Student: How does a binder grip a site where aromatic side chains and exposed strand backbone lie among charged lysines? That is the problem posed by this eukaryotic small ubiquitin-like protein.

The target sequence: MENTKEEPGVNGEAPVKDEHINLKVKNQGGGEVFFKIKRSTPLKKLMEAYCQRQGLNYASCRFLFDGVRVKEDATPNQLGMENEDVLDCALMQTGGSF

The starting minibinder: SLFSENEITEEQFEKIIKLLSEKMGKDFRAEYEKFKAEKGSENPRDDFVDYLMDKYEDVMIKIQADVLYFRQQ

Predicted structure:
């Protein structure tokens, strides 16, 4: 058991420390958009930018991470996202909600 | 290495600089050259993009939708 290799400045390897990560957003059309954002940035900013660029109504979209709907105020840190993780963009049925 | 590979491509970087300069009405090429000269970074393009993400986050997020993609036909 070698735990004392050397600790050349071991930081508190907590999962909260990442400044930016790269995320992908995919839709059923096969398009992928990469976004670099801070781990503390609300995902709403990414989701809105994606919808605006794709010509989608943000209120009509749902975004899923790992099959779970992403709330607009969620952050990558809160969801435990890692670099190159994927959000799936799906449209709600017409007659939708606000 | 903030993008999936190791660094932003030169083409992507140039598009970011162009679009950001147009949207902000500022010369971000000149800002980049100053940044590169002051920092001496190993990866000055990636580091500058990080700097821009920190300083102009909202605009940078929108630009990325135009630059870092796209259609997989």
């Amino acid at each position: 058991m070698e735990n004392t290799k050397e600790e050349p400045g071991v930081n508190g390897e907590a999962p909260v420390k990442d400044e930016h990560i790269n995320l992908k957003v995919k839709n059923q059309g096969g398009g992928e958009v990469f976004f670099k954002i801070k781990r503390s940035t609300p995902l709403k900013k990414l989701m809105e930018a994606y919808c605006q660029r794709q010509g989608l109504n943000y209120a009509s979209c749902r975004f899923l991470f790992d099959g779970v709907r992403v709330k607009e105020d969620a952050t990558p840190n809160q969801l435990g996202m890692e670099n190159e993780d994927v959000l799936d963009c799906a449209l709600m049925q017409t007659g939708g909600s606000f | 290495s903030l993008f999936s590979e190791n660094e932003i491509t030169e083409e992507q970087f140039e598009k970011i600089i162009k679009l950001l300069s147009e949207k902000m009405g500022k010369d971000f090429r000149a800002e980049y050259e100053k940044f590169k000269a002051e920092k001496g970074s190993e990866n000055p393009r990636d580091d500058f993009v990080d700097y821009l993400m920190d300083k102009y986050e909202d605009v940078m997020i929108k630009i990325q939708a135009d630059v870092l993609y796209f259609r997989q036909q």

Tutor: Every structure and binding outcome here is a computational prediction, with no assay behind it. Initially, the binder's third helix pairs D50 and D54 with target K36 and K38. Its fourth helix sets I61 and A65 against target F35, and the following loop runs along target E32 to F34. Each trial modifies the best design so far, the incumbent, and is compared with it.

Student: What does D46->E/D50->E/D54->A do?

Tutor: Predicted binding is reduced. In helix 3, D46 only grazes the target, but the other substitutions lengthen the acid paired with target K36 and remove the one paired with K38. Disturbed salt bridges may be responsible, though the variant cannot be placed reliably.

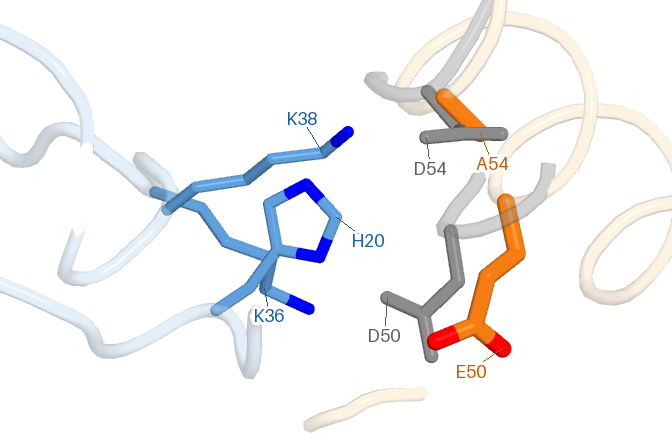
D54->A and D50->E near target H20, K36 and K38, with old side chains gray, new ones orange and target residues blue. The close-ups each come from a single predicted structure, whose polar contacts are dashed; the text goes by what most predictions agree on, which may be fewer bonds.

Student: And Q64->K, in helix 4?

Tutor: It is predicted to bind far more weakly. The glutamine lies against target K36 and hydrogen-bonds to its backbone. No dependable complex emerges with lysine, which plausibly loses that bond and brings like charges together.

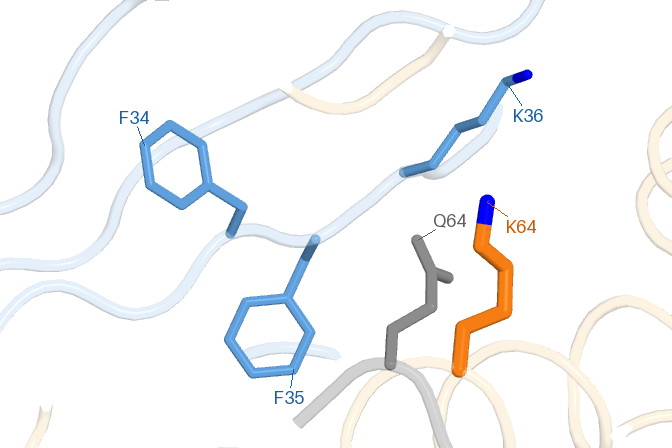
Q64->K beside target F34, F35 and K36.

Student: What about S4->Y?

Tutor: Predicted binding is essentially unchanged. Neither side chain at this loop position keeps contact with the target, and serine stays.

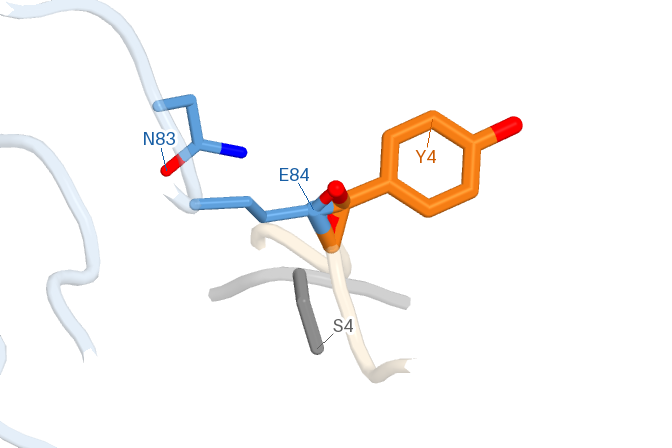
S4->Y with target N83 and E84.

Student: How does F70->L/Q72->E fare?

Tutor: Predicted binding is about the same, so the incumbent stands. In the binder's tail, F70 shares a backbone hydrogen bond with target E32, which leucine merely brushes. Q72 hardly engages the target, and its replacement puts a negative charge near that same glutamate. The contacts don't explain why this is tolerated.

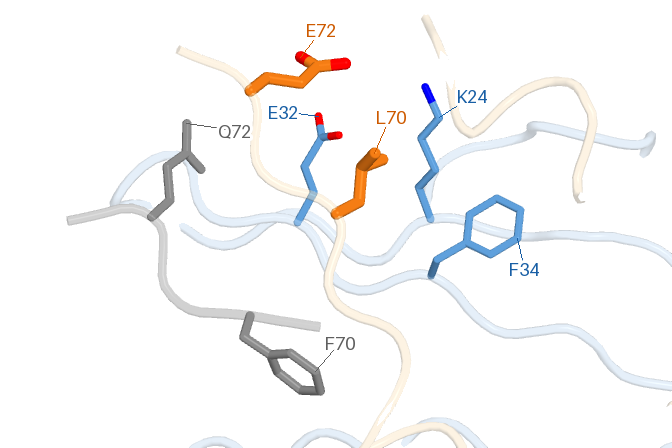
F70->L/Q72->E near target K24, E32 and F34.

Student: What happens with N6->F?

Tutor: It is predicted to bind more tightly and becomes the incumbent. The loop asparagine has no lasting contact, whereas phenylalanine rests against target N22, K24, F34 and E84. The ring probably adds buried surface, meeting another aromatic and the carbon portions of polar side chains.

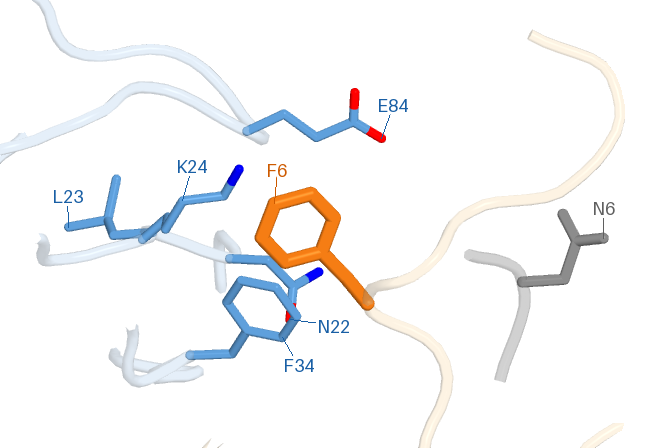
N6->F with target N22, L23, K24, F34 and E84.

Student: And E57->H/I61->V/L68->F?

Tutor: That is a much poorer predicted binder, with no trustworthy placement. In the incumbent, E57 bonds to target T41 and K45, I61 contacts target F35, I37 and K45, and L68 pairs its backbone with target F34. Losing an acid, shrinking a hydrophobic side chain or enlarging the loop residue could each hurt.

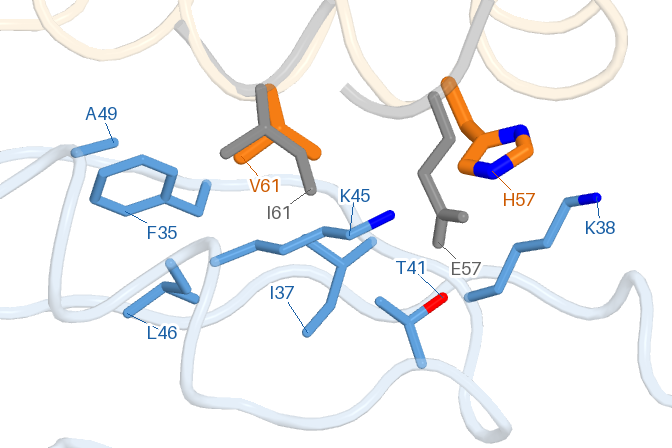
I61->V and E57->H amid target F35, I37, K38, T41, K45, L46 and A49.

Student: What does I61->F give?

Tutor: Predicted binding is improved, and F61 is carried forward. The ring keeps isoleucine's contacts and also reaches target T41 and L46, suggesting that it better fills the space between the target's strand and helix. Binder A65 gains a backbone hydrogen bond to target R53, while binder E57 loses its packing against target T41.

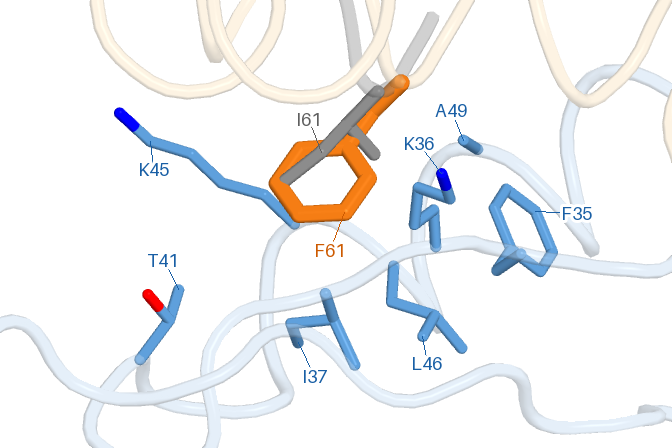
I61->F amid target F35, K36, I37, T41, K45, L46 and A49.

Student: How about D54->Q/A65->W?

Tutor: Predicted binding is sharply reduced. Binder D54 bonds to target H20 and K38, and binder A65 sits against target F35, A49 and R53. Glutamine cannot make the salt bridge, and tryptophan may be too bulky for alanine's place. The variant's position is uncertain, and the two effects cannot be separated.

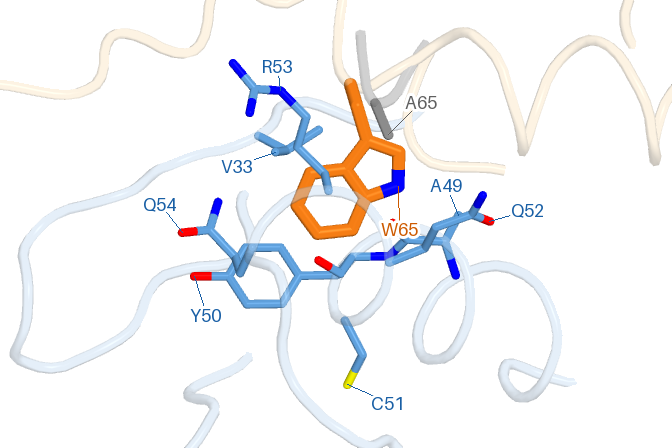
A65->W, overlaid on the incumbent's pose, near target V33 and A49 through Q54.

Student: What comes of E57->D?

Tutor: It is predicted to bind more weakly. The shorter acid trades a hydrogen bond to target T41 for a salt bridge with target K45, and binder D54 loses its bond to target H20. Glutamate's reach seems to matter beyond its charge.

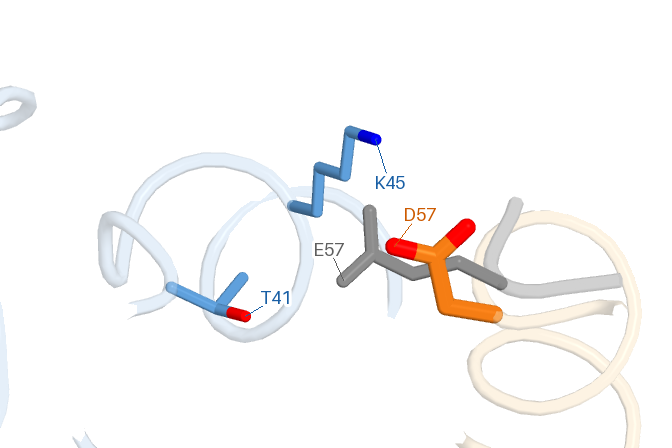
E57->D beside target T41 and K45.

Student: And F6->R?

Tutor: This is a far poorer predicted binder. Arginine just skims target N22, abandoning the patch that phenylalanine covers. Although target E84 offers an opposite charge, that surface apparently prefers a nonpolar ring.

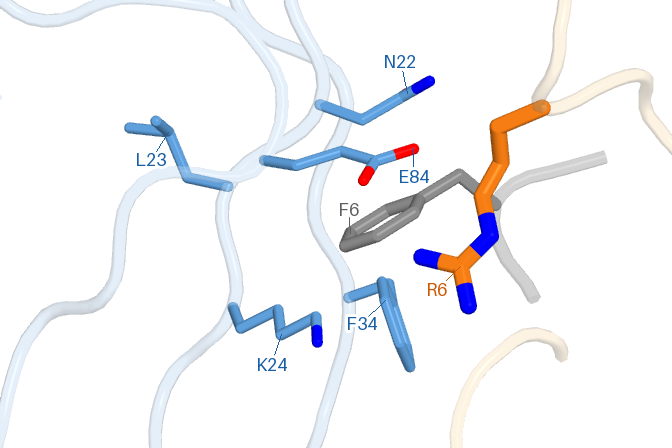
F6->R with target N22, L23, K24, F34 and E84.

Student: What follows from Q64->M/L68->Y?

Tutor: Predicted binding is greatly reduced. Methionine still touches target K36 but loses the bond to its backbone and the contact with target F35. Tyrosine gives up leucine's packing and backbone pairing with target F34. Binder F70 also loses its backbone bond to target E32, so despite some new packing elsewhere, the tail appears to loosen. Either substitution could be responsible.

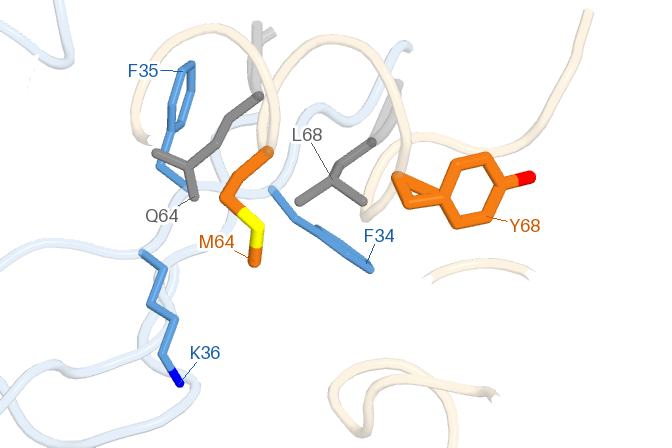
Q64->M/L68->Y along target F34, F35 and K36.

Student: How does F6->G/D50->E/F70->Y compare?

Tutor: It is predicted to bind much more weakly. Glycine leaves the ring's patch bare, and E50 keeps contact with target H20 but lacks aspartate's salt bridge to target K36. Y70 preserves phenylalanine's contacts, making the other two substitutions likelier causes.

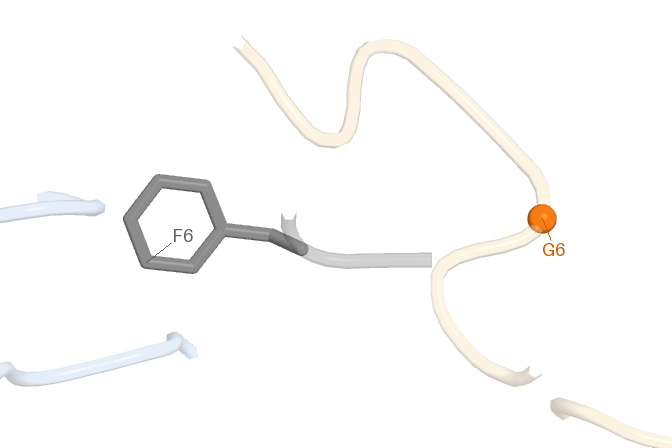
F6->G, with no target residue near enough to draw.

Student: What about D66->E/F70->Y?

Tutor: It is a better predicted binder, and both substitutions are kept. Either acid at position 66, in helix 4, only grazes target R53. With either ring, position 70 lies against target F34 and pairs its backbone with target E32. These similar contacts leave the gain unexplained.

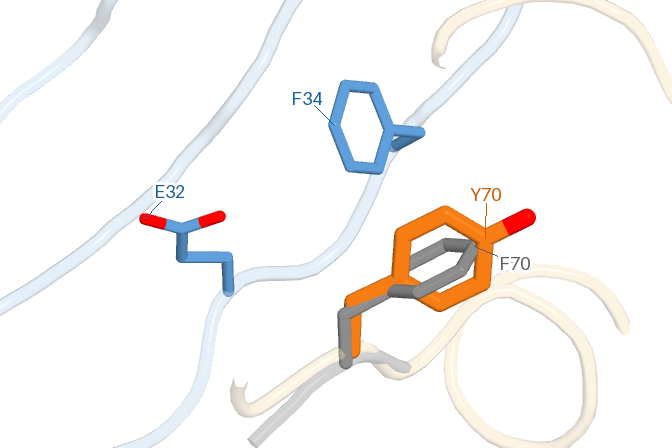
F70->Y beside target E32 and F34.

Student: What does D50->F do?

Tutor: Predicted binding is about level, so it is not adopted. The ring contacts target H20, I21 and K36, but the salt bridge to K36 goes, as does binder M53's contact with target H20. New packing may roughly repay those losses.

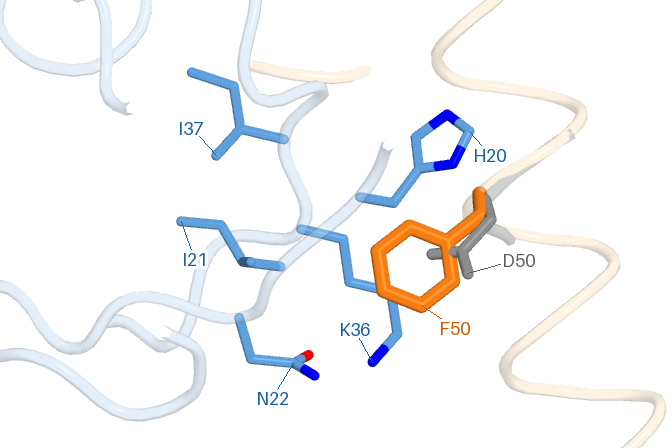
D50->F with target H20, I21, N22, K36 and I37.

Student: And D50->F/R71->P?

Tutor: The pair is predicted to bind more tightly and gives the new incumbent. F50 makes the same contacts as it does alone, which points to the proline, at least alongside F50. Position 71 shifts from brushing target G31 to brushing G30, and binder Q72 settles against that glycine. Proline may restrain the tail in a useful shape.

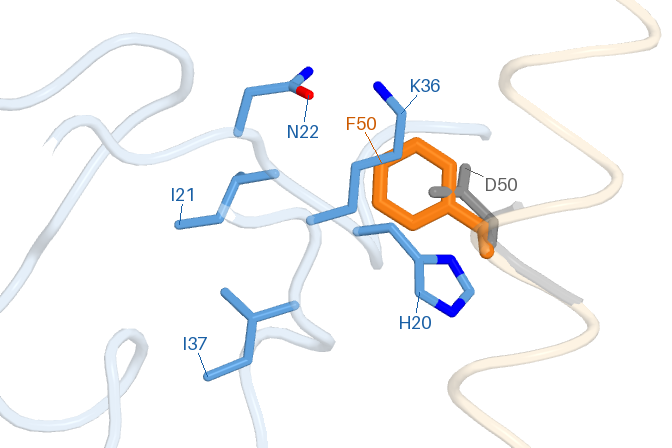
D50->F in the paired variant, with target H20, I21, N22, K36 and I37.

Student: Where does F61->L/Y69->I lead?

Tutor: To a far poorer predicted binder, without a credible bound arrangement. It removes the ring lying between the target's strand and helix, and the tail ring touching target G31, V33 and R53. Smaller aliphatic side chains may cover these surfaces less well, though neither substitution is isolated.

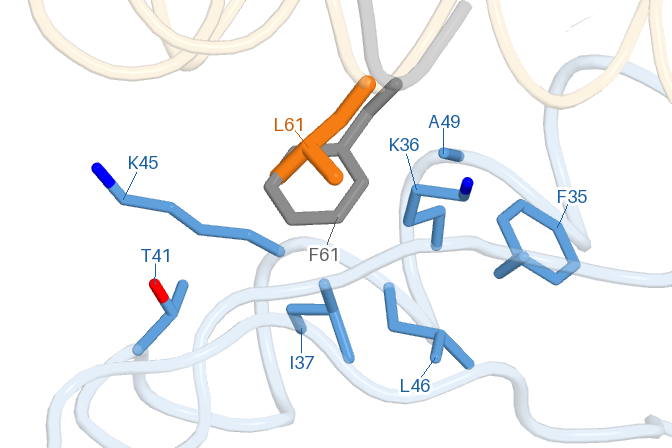
F61->L amid target F35, K36, I37, T41, K45, L46 and A49.

Student: How about E57->T/P71->L?

Tutor: Predicted binding is strongly reduced, and the complex is poorly defined. In this incumbent, E57 only skims target T41 and K45, and P71 skims target G30, so direct contacts hardly explain the drop. Lost charge attraction or a floppier tail might contribute.

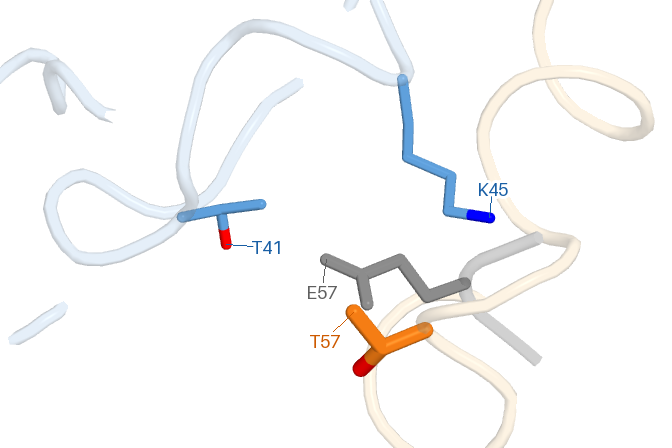
E57->T near target T41 and K45.

Student: What happens with E5->P/F13->I/V59->P?

Tutor: Predicted binding is improved, and all three are retained. In the binder's early loop, proline keeps E5's contact with target F34, giving up a salt bridge to target K24 but removing a like charge near target E32. Binder F6 gains a backbone hydrogen bond to target K36. Positions 13 and 59, in helices 1 and 4, have no persistent target contact before or after, but could alter the fold, so no single substitution earns the credit.

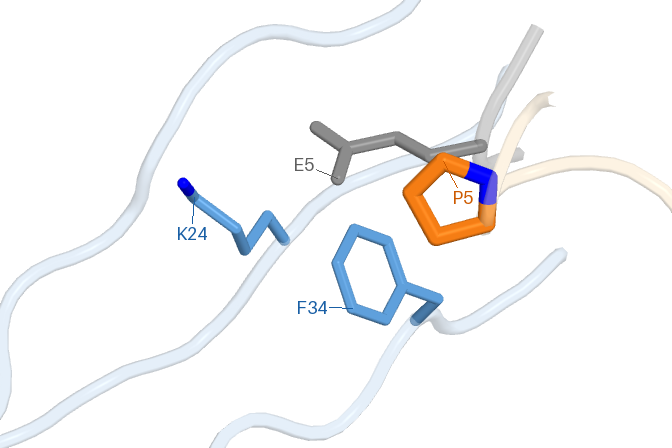
E5->P beside target K24 and F34.

Student: Which design is best overall?

Tutor: That one, a far better predicted binder than the start, with a confidently modelled interface.

Its sequence: SLFSPFEITEEQIEKIIKLLSEKMGKDFRAEYEKFKAEKGSENPRDDFVFYLMDKYEDPMFKIQAEVLYYPQQ

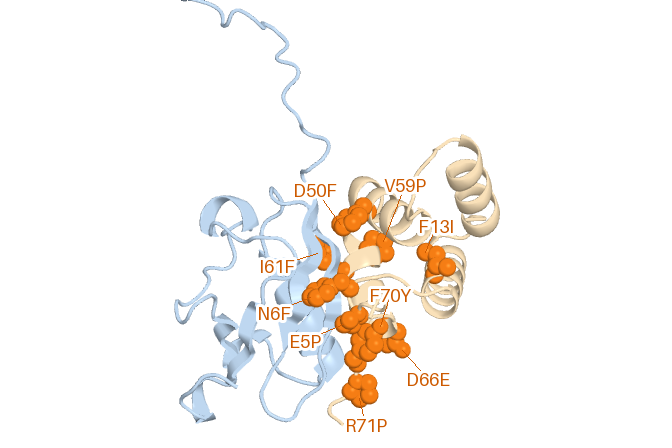
The whole final complex, target pale blue and binder pale orange, with side chains that differ from the start as orange spheres.

Student: So what does this target want from a binder?

Tutor: The predictions favor phenylalanine at two binder positions: 6, on the patch around target F34, and 61, against target F35, I37 and L46. They favor glutamine at 64, bonding to the backbone of target K36, and a tail whose residues 68 and 70 pair with the backbone of target F34 and E32. Around these, binder acids 46, 58 and 66 meet target K36, K45 and R53, and glutamate is preferred to aspartate at 57. Position 50 accepts aspartate or phenylalanine, with the ring doing better alongside proline at 71.

The clearest things to avoid are arginine at 6 and lysine at 64. Less certainly, because the evidence comes from combined substitutions, the predictions favor keeping the binder's D54, small A65, L68 and aromatic Y69, and disfavor shrinking the side chain at 61.